# Side-chain swaps in a minibinder for an Acinetobacter phage tail assembly protein

Target, the tail assembly protein or possibly one domain of it: MSIKDLNQENEQKFETPYSLQLIAPVDGPDGGKISHINLQEPTIAEIEVLTTNTQKFNSIKAFQIMLANHSELDVPTIKKIGARDFSAIQKYYDYFFGD

Starting binder, 94 residues: ERERERERERFARRATRLLRRLKRRGPDEAERFLRALFRGEGGDAEELVRYIIAFVRSGDDEFVIPPPIFNAQMRFMYRLLLLFLKIFLKYFLQ

A model of the two together, with the target as the first chain:
Amino acid sequence: MSIKDLNQENEQKFETPYSLQLIAPVDGPDGGKISHINLQEPTIAEIEVLTTNTQKFNSIKAFQIMLANHSELDVPTIKKIGARDFSAIQKYYDYFFGD
Amino acid sequence: ERERERERERFARRATRLLRRLKRRGPDEAERFLRALFRGEGGDAEELVRYIIAFVRSGDDEFVIPPPIFNAQMRFMYRLLLLFLKIFLKYFLQ
């Protein structure tokens, strides 16, 4: 959500790590609400793992695994993230891979 | 409705740029990559892959997303497609 404003988005492009506030908080494994998710610039090693997992599984699973590692959550929790929040997450990572 | 249509058009333009580059690899290589992206997902993801493969095997120069498959459930797939096309073209092309 916080990166949908073009002016604010420009200022936030350079922030890593970045704590994204979720539009729809999700239930964590301990019963608490997760209201923020930590995002990070991927390393080259993580990009290699992402590619390997894409070939081993598919792109969806590969991305979920990377996101779970960056956020210090698990894949089941990542799967609870709403579509608008996931769109913001994808925009954040899209920044690092250029056009 | 108008906003959804504009979003679909923006997405199609971004996809066209990346898919033209993938298409230049040859249709067999492009298809192998595309089938790995959503392997095992079924449903609308399979339909999306079929339309994309048809584009990369065609002489068409512009990818068009059929309105029925551009919906909220599939936005994840479209955005993930664009992200992985960029990664593939940047890191795994010669």

The site was mostly helical. Binder helix 4 lay along a nonpolar surface that included target L50, I60, F63 and F97. Binder helix 2 and the following loop met the target around N58 and S59, while binder R14 and K86 formed salt bridges with target D94. All structures and outcomes here were computed predictions, not measurements.

## The surface around target S59 and I60

Binding-wise, the variant carrying E41Q and L80P was predicted to be severely impaired, and the starting design remained the template, the best design so far. Binder E41, in the loop, had hydrogen-bonded to target N58 and rested on I60, while binder L80, in helix 4, had covered target S59, I60 and F63. The variant could not be placed reliably. Proline may have disrupted the helix, but the two swaps were not tested separately.

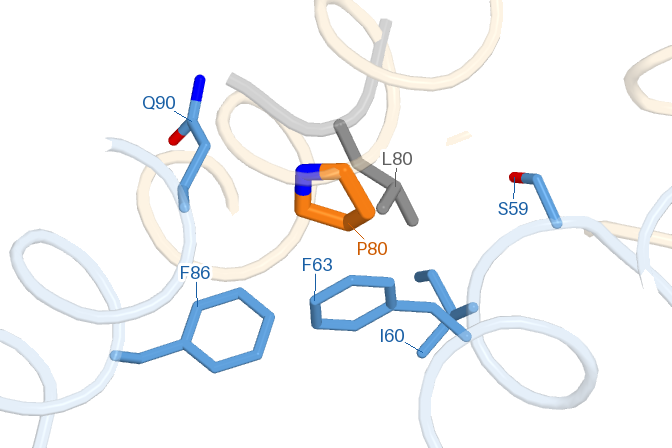
L80P beside target S59, I60 and F63, with the old side chain in gray, the new one in orange and target residues in blue. Throughout, dashed lines are the polar contacts of just the one model drawn; some don't hold up in repeat predictions, and the text doesn't count them.

Following L80N, the binder was predicted to bind more strongly, and this variant became the template. Asparagine gave up leucine's contact with target F63, stayed against I60 and formed a hydrogen bond to S59. A small amide probably suited a position facing a serine, without distorting the helix as proline can.

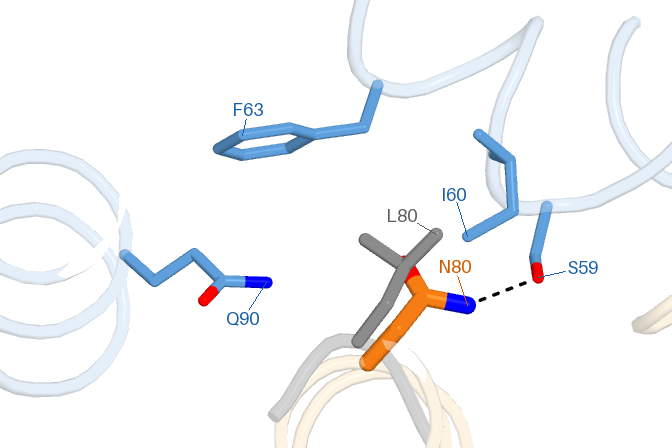
L80N with target S59, I60, F63 and Q90.

Given M77Y in helix 4, binding was expected to be essentially unaltered, so the template kept methionine. Both side chains leaned on target I60, and binder K86 picked up a contact with target F97. The position apparently had room for a ring but gained little from it.

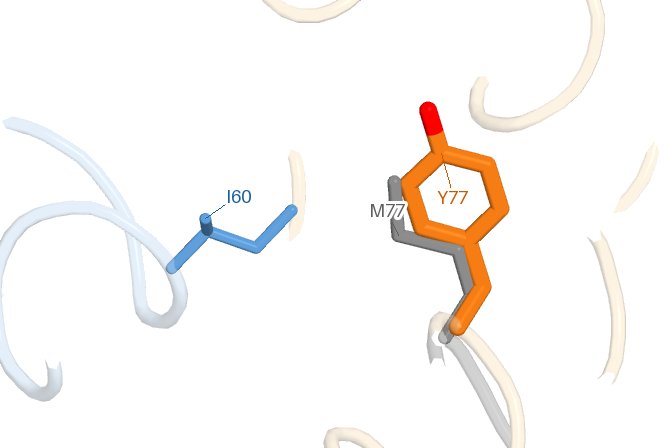
M77Y next to target I60.

The predicted consequence of L37A in helix 2 was greatly weakened binding, and the swap was dropped. Binder L37 had hydrogen-bonded to target S59 through its backbone, and the variant had no dependable placement. Alanine offers the same backbone groups, so the leucine side chain may have helped hold them in position.

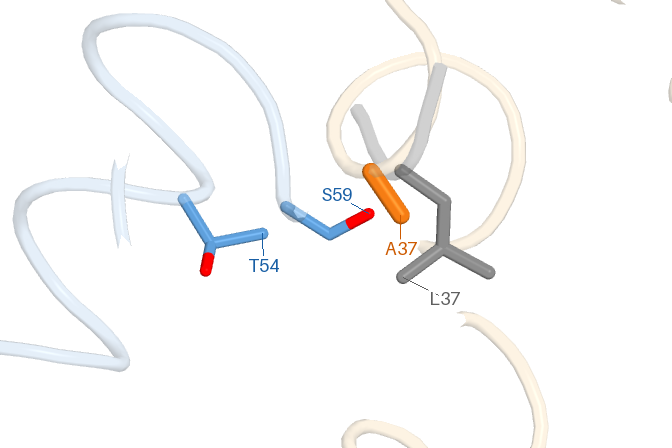
L37A with target T54 and S59.

For the variant pairing L37A with R79I, predicted affinity was lower than the template's, and neither swap was kept. Here binder A37 retained the backbone bonds to target S59, although binder F38 left target I60. In helix 4, I79 still touched target Q90, losing both arginine's hydrogen bond to target S87 and its positive charge near target K91. The setback was milder than with L37A alone, possibly because that repulsion was relieved.

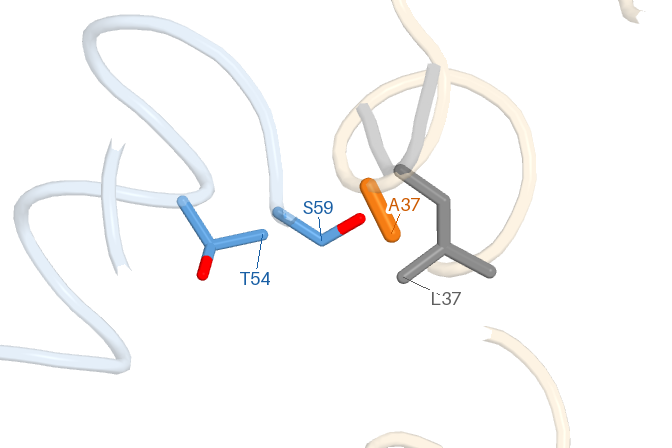
L37A, from the variant also carrying R79I, with target T54 and S59.

## The target's C-terminal end

In modelled binding, the K86R variant was badly impaired, so lysine stayed in helix 4. Arginine reproduced the salt bridge to target D94, the hydrogen bond to the G98 backbone and the packing against G98 and D99. Only binder M77's contact with target I60 disappeared, which hardly explained so large a loss.

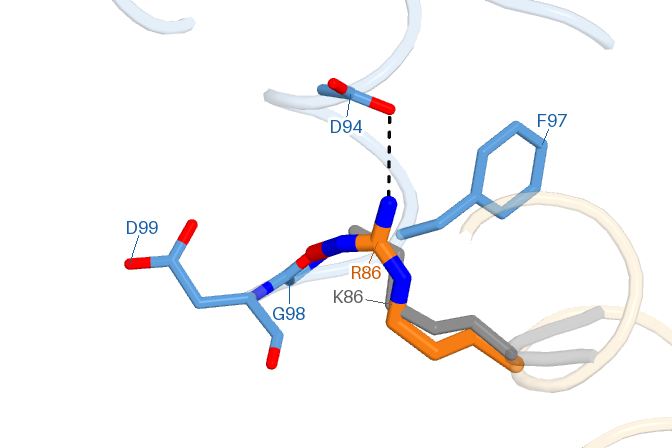
K86R among target D94, F97, G98 and D99.

Following L18A in helix 1, the binder was predicted to bind far more weakly, and the template stood. Neither residue made a lasting contact with the target. Elsewhere, binder M77 lost target I60 and binder K86 gained target F97. These shifts offered no clear explanation, though leucine may have supported the binder's own fold.

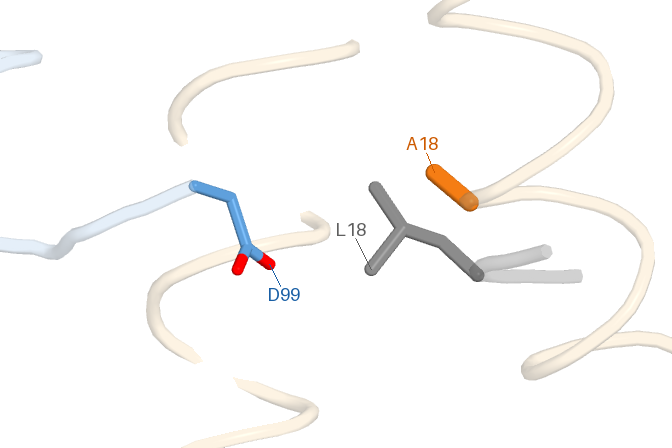
L18A with target D99.

Given F76T and I87F together in helix 4, expected binding was sharply diminished, and both were discarded. Binder F76 had made a backbone hydrogen bond to target Q90, and binder I87 had sat against target F97. No trustworthy arrangement of the complex emerged. A polar residue at 76 or crowding at 87 could each have contributed.

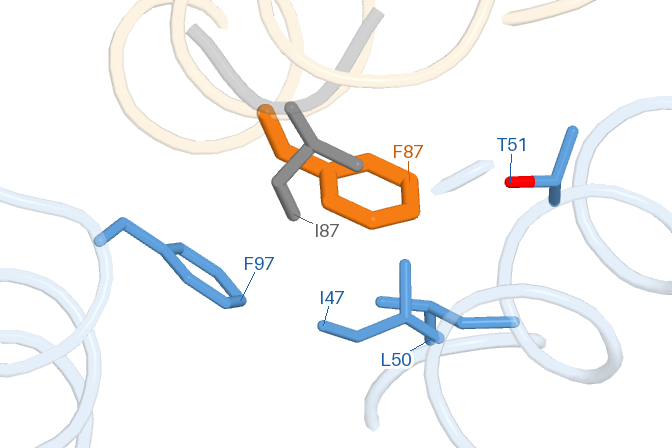
I87F with target I47, L50, T51 and F97.

## The polar borders of the site

The computed consequence of A36Q with R79N was strengthened binding, and both swaps entered the template. In helix 2, A36 had only grazed the target, whereas Q36 reached the backbone of target T54, Q55 and F57 with hydrogen bonds. Binder N79 traded arginine's bond to target S87 for one to Q90 and removed the like charge near K91. Both amides had plausible benefits, so neither could take the credit alone.

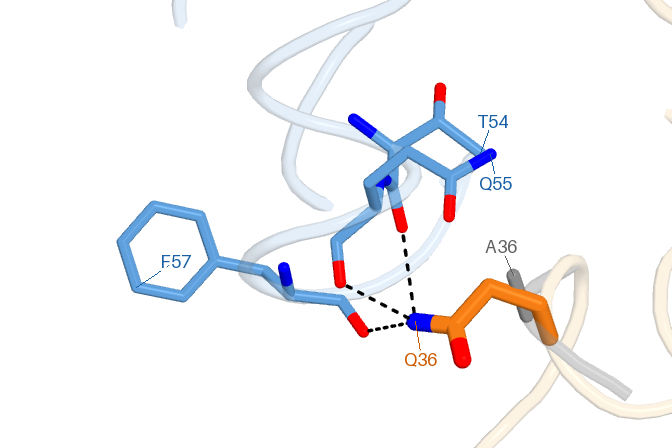
A36Q with target T54, Q55 and F57.

For variant R17V, predicted affinity was similar to the template's, and arginine was retained. The swap removed a salt bridge from helix 1 to target D99. That pair probably contributed little, as is common for charges at a flexible chain end.

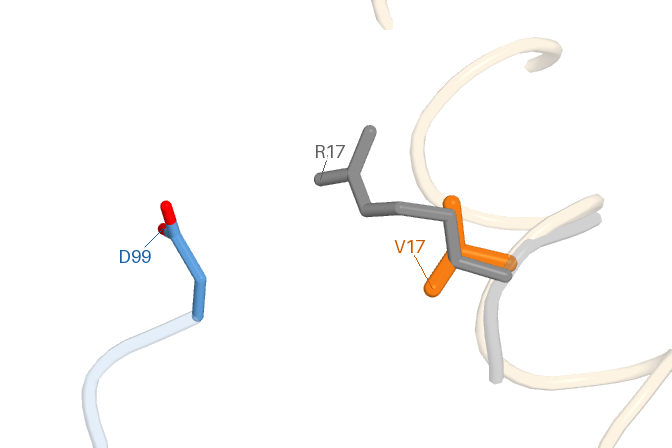
R17V near target D99.

Binding-wise, the variant with R75D and K86F in helix 4 was predicted to be heavily impaired and was set aside. Binder R75 had merely brushed target S87, but binder K86 had paired with target D94 and hydrogen-bonded to the backbone of D94 and G98. The variant's position on the target was uncertain. Phenylalanine can make none of those bonds, which made K86F a likely cause, although R75D could not be excluded.

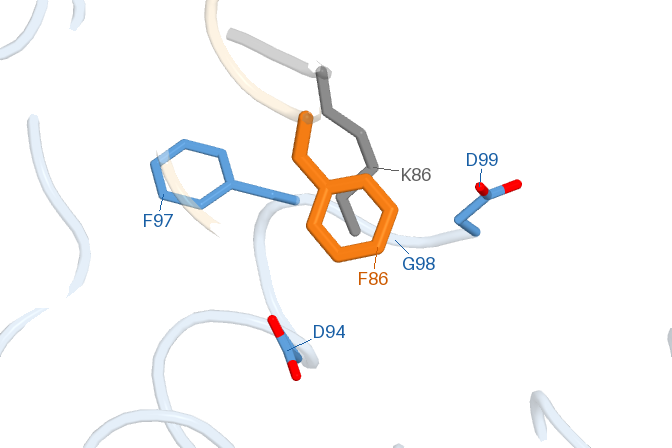
K86F with target D94, F97, G98 and D99.

## The face beneath binder helix 4

Following F84H, the binder was expected to bind much more weakly, and phenylalanine stayed. Binder F84 had nestled against target L50, S59 and F63, while histidine reached only S59. Binder Q36, K86 and F92 also lost contacts. The smaller, more polar ring seemed a poor match for this hydrophobic patch.

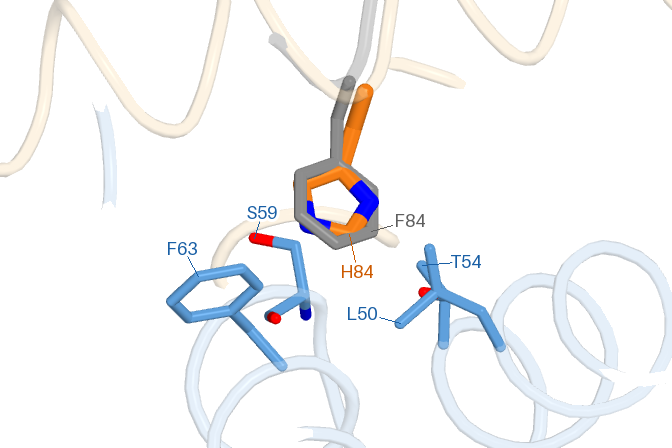
F84H with target L50, T54, S59 and F63.

Given R75S, modelled binding was about the same, and the swap was not carried forward. Serine, like arginine, only skimmed target S87, suggesting that the long charged side chain was dispensable. Binder F92 lost its contacts with target I47 and E48 at no evident cost.

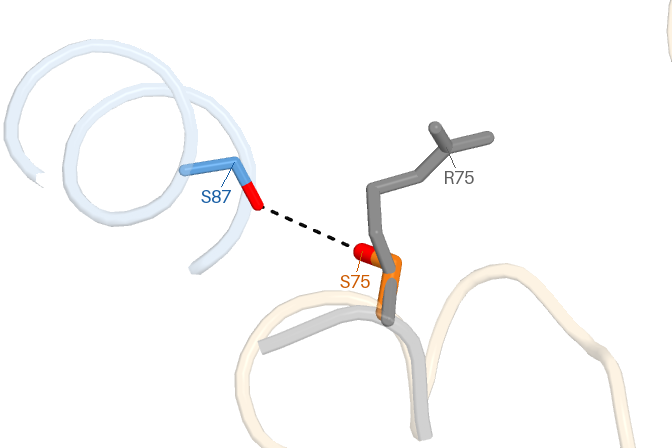
R75S beside target S87.

The predicted consequence of F76V was stronger binding, making this variant the new template. Phenylalanine had been leaning on target I60, whereas valine settled against target A83 and F86 and kept the backbone hydrogen bond to Q90. A compact nonpolar group apparently fitted that helix better. The similarly shaped threonine had been tried only alongside I87F, so the earlier loss could not be blamed on its polarity.

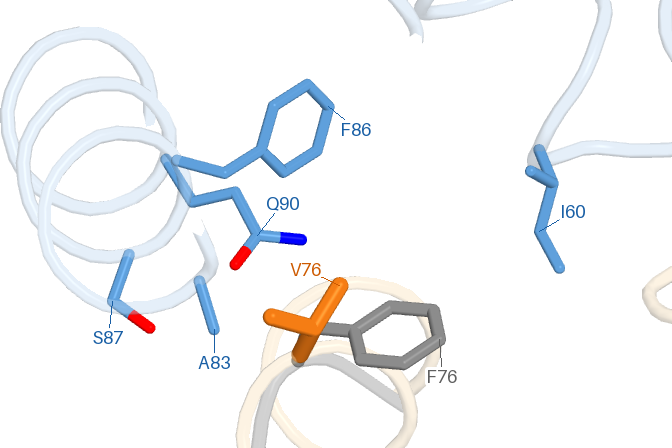
F76V with target I60, A83, F86 and Q90.

For variant F92M, computed affinity was close to the template's, and F92 remained. Methionine kept the contact with target T51 and added Q55, while binder F88 lost target T51 and T54. The gains and losses may have cancelled, with either nonpolar side chain serving here.

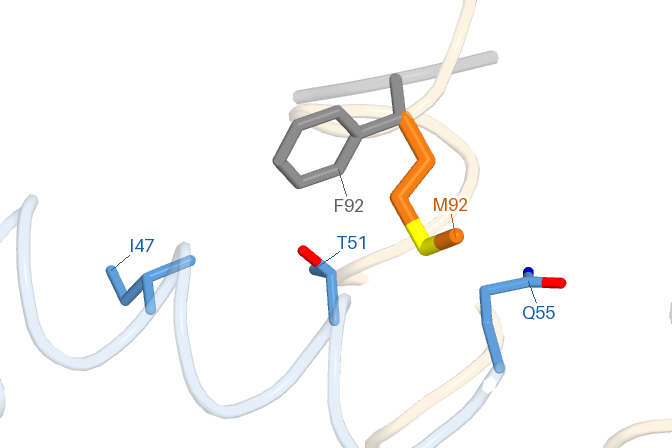
F92M with target I47, T51 and Q55.

## The periphery, on binder helices 1 and 3

In predicted binding, the F11Y variant was improved, and it became the template. Binder F11, in helix 1, had no persistent target contact, and tyrosine came only just within reach of target S87 and K91. Its hydroxyl may have suited that polar edge. However, binder R39, M77 and N80 lost contacts, so the interface did not clearly account for the gain.

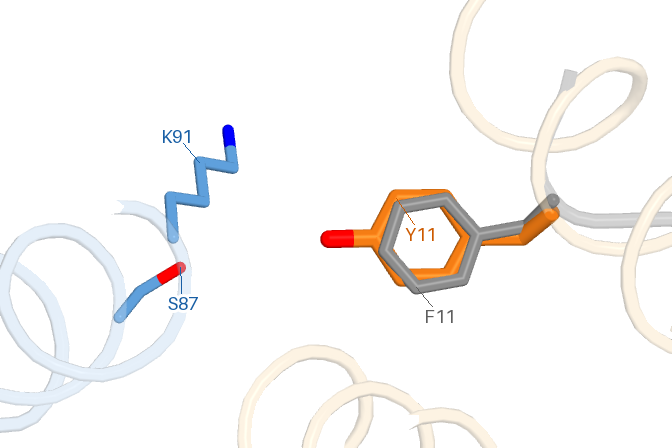
F11Y near target S87 and K91.

Following T16S in helix 1 and R57N in helix 3, the binder was predicted to bind more weakly, and both swaps were dropped. Neither position steadily touched the target before or after. Binder R39 regained its bond to the target Q55 backbone and binder M77 returned to target I60, leaving the decline unexplained by contacts.

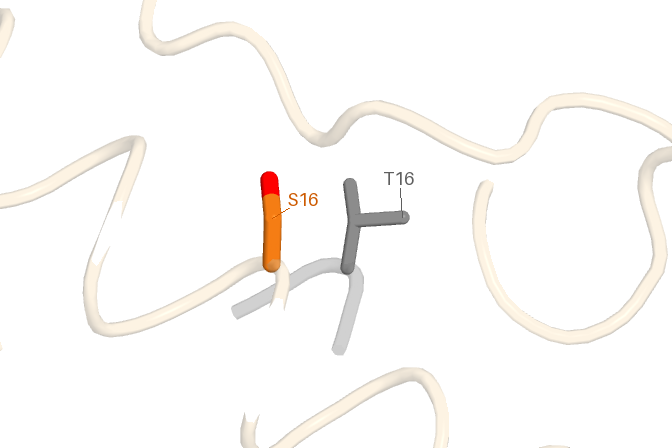
T16S, with no target residue close enough to be drawn.

## The whole interface

The best design carried L80N, A36Q, R79N, F76V and F11Y. It was predicted to bind far better than the starting design, and its interface was modelled with confidence.

Final binder: ERERERERERYARRATRLLRRLKRRGPDEAERFLRQLFRGEGGDAEELVRYIIAFVRSGDDEFVIPPPIFNAQMRVMYNNLLLFLKIFLKYFLQ

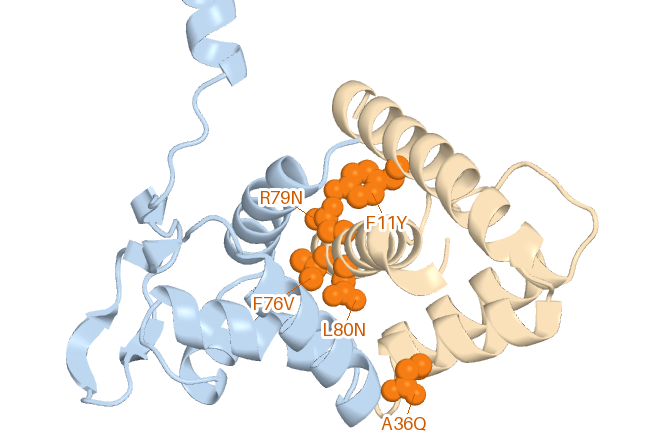
The final complex, with the target in pale blue, the binder in pale orange and side chains that differ from the start as orange spheres.

The predictions favored a nonpolar face on binder helix 4, with phenylalanine at 84 against target L50 and F63, compact valine at 76 against target A83 and F86, and binder L83 and I87 covering target F97. Around that face they favored neutral amides: binder N80 for target S59 and, tested only as a pair, binder Q36 for the target backbone near Q55 and binder N79 for target Q90. Lysine was preferred at 86, facing target D94, and tyrosine at 11. Binder positions 17, 75, 77 and 92 each tolerated the single swap tried there.

The predictions argued against histidine at 84, arginine at 86, and trimming binder L18 or L37 to alanine, even though L18 lay outside the steady contacts. Proline at 80 and phenylalanine at 86 or 87 also looked best avoided, though each appeared only alongside another swap.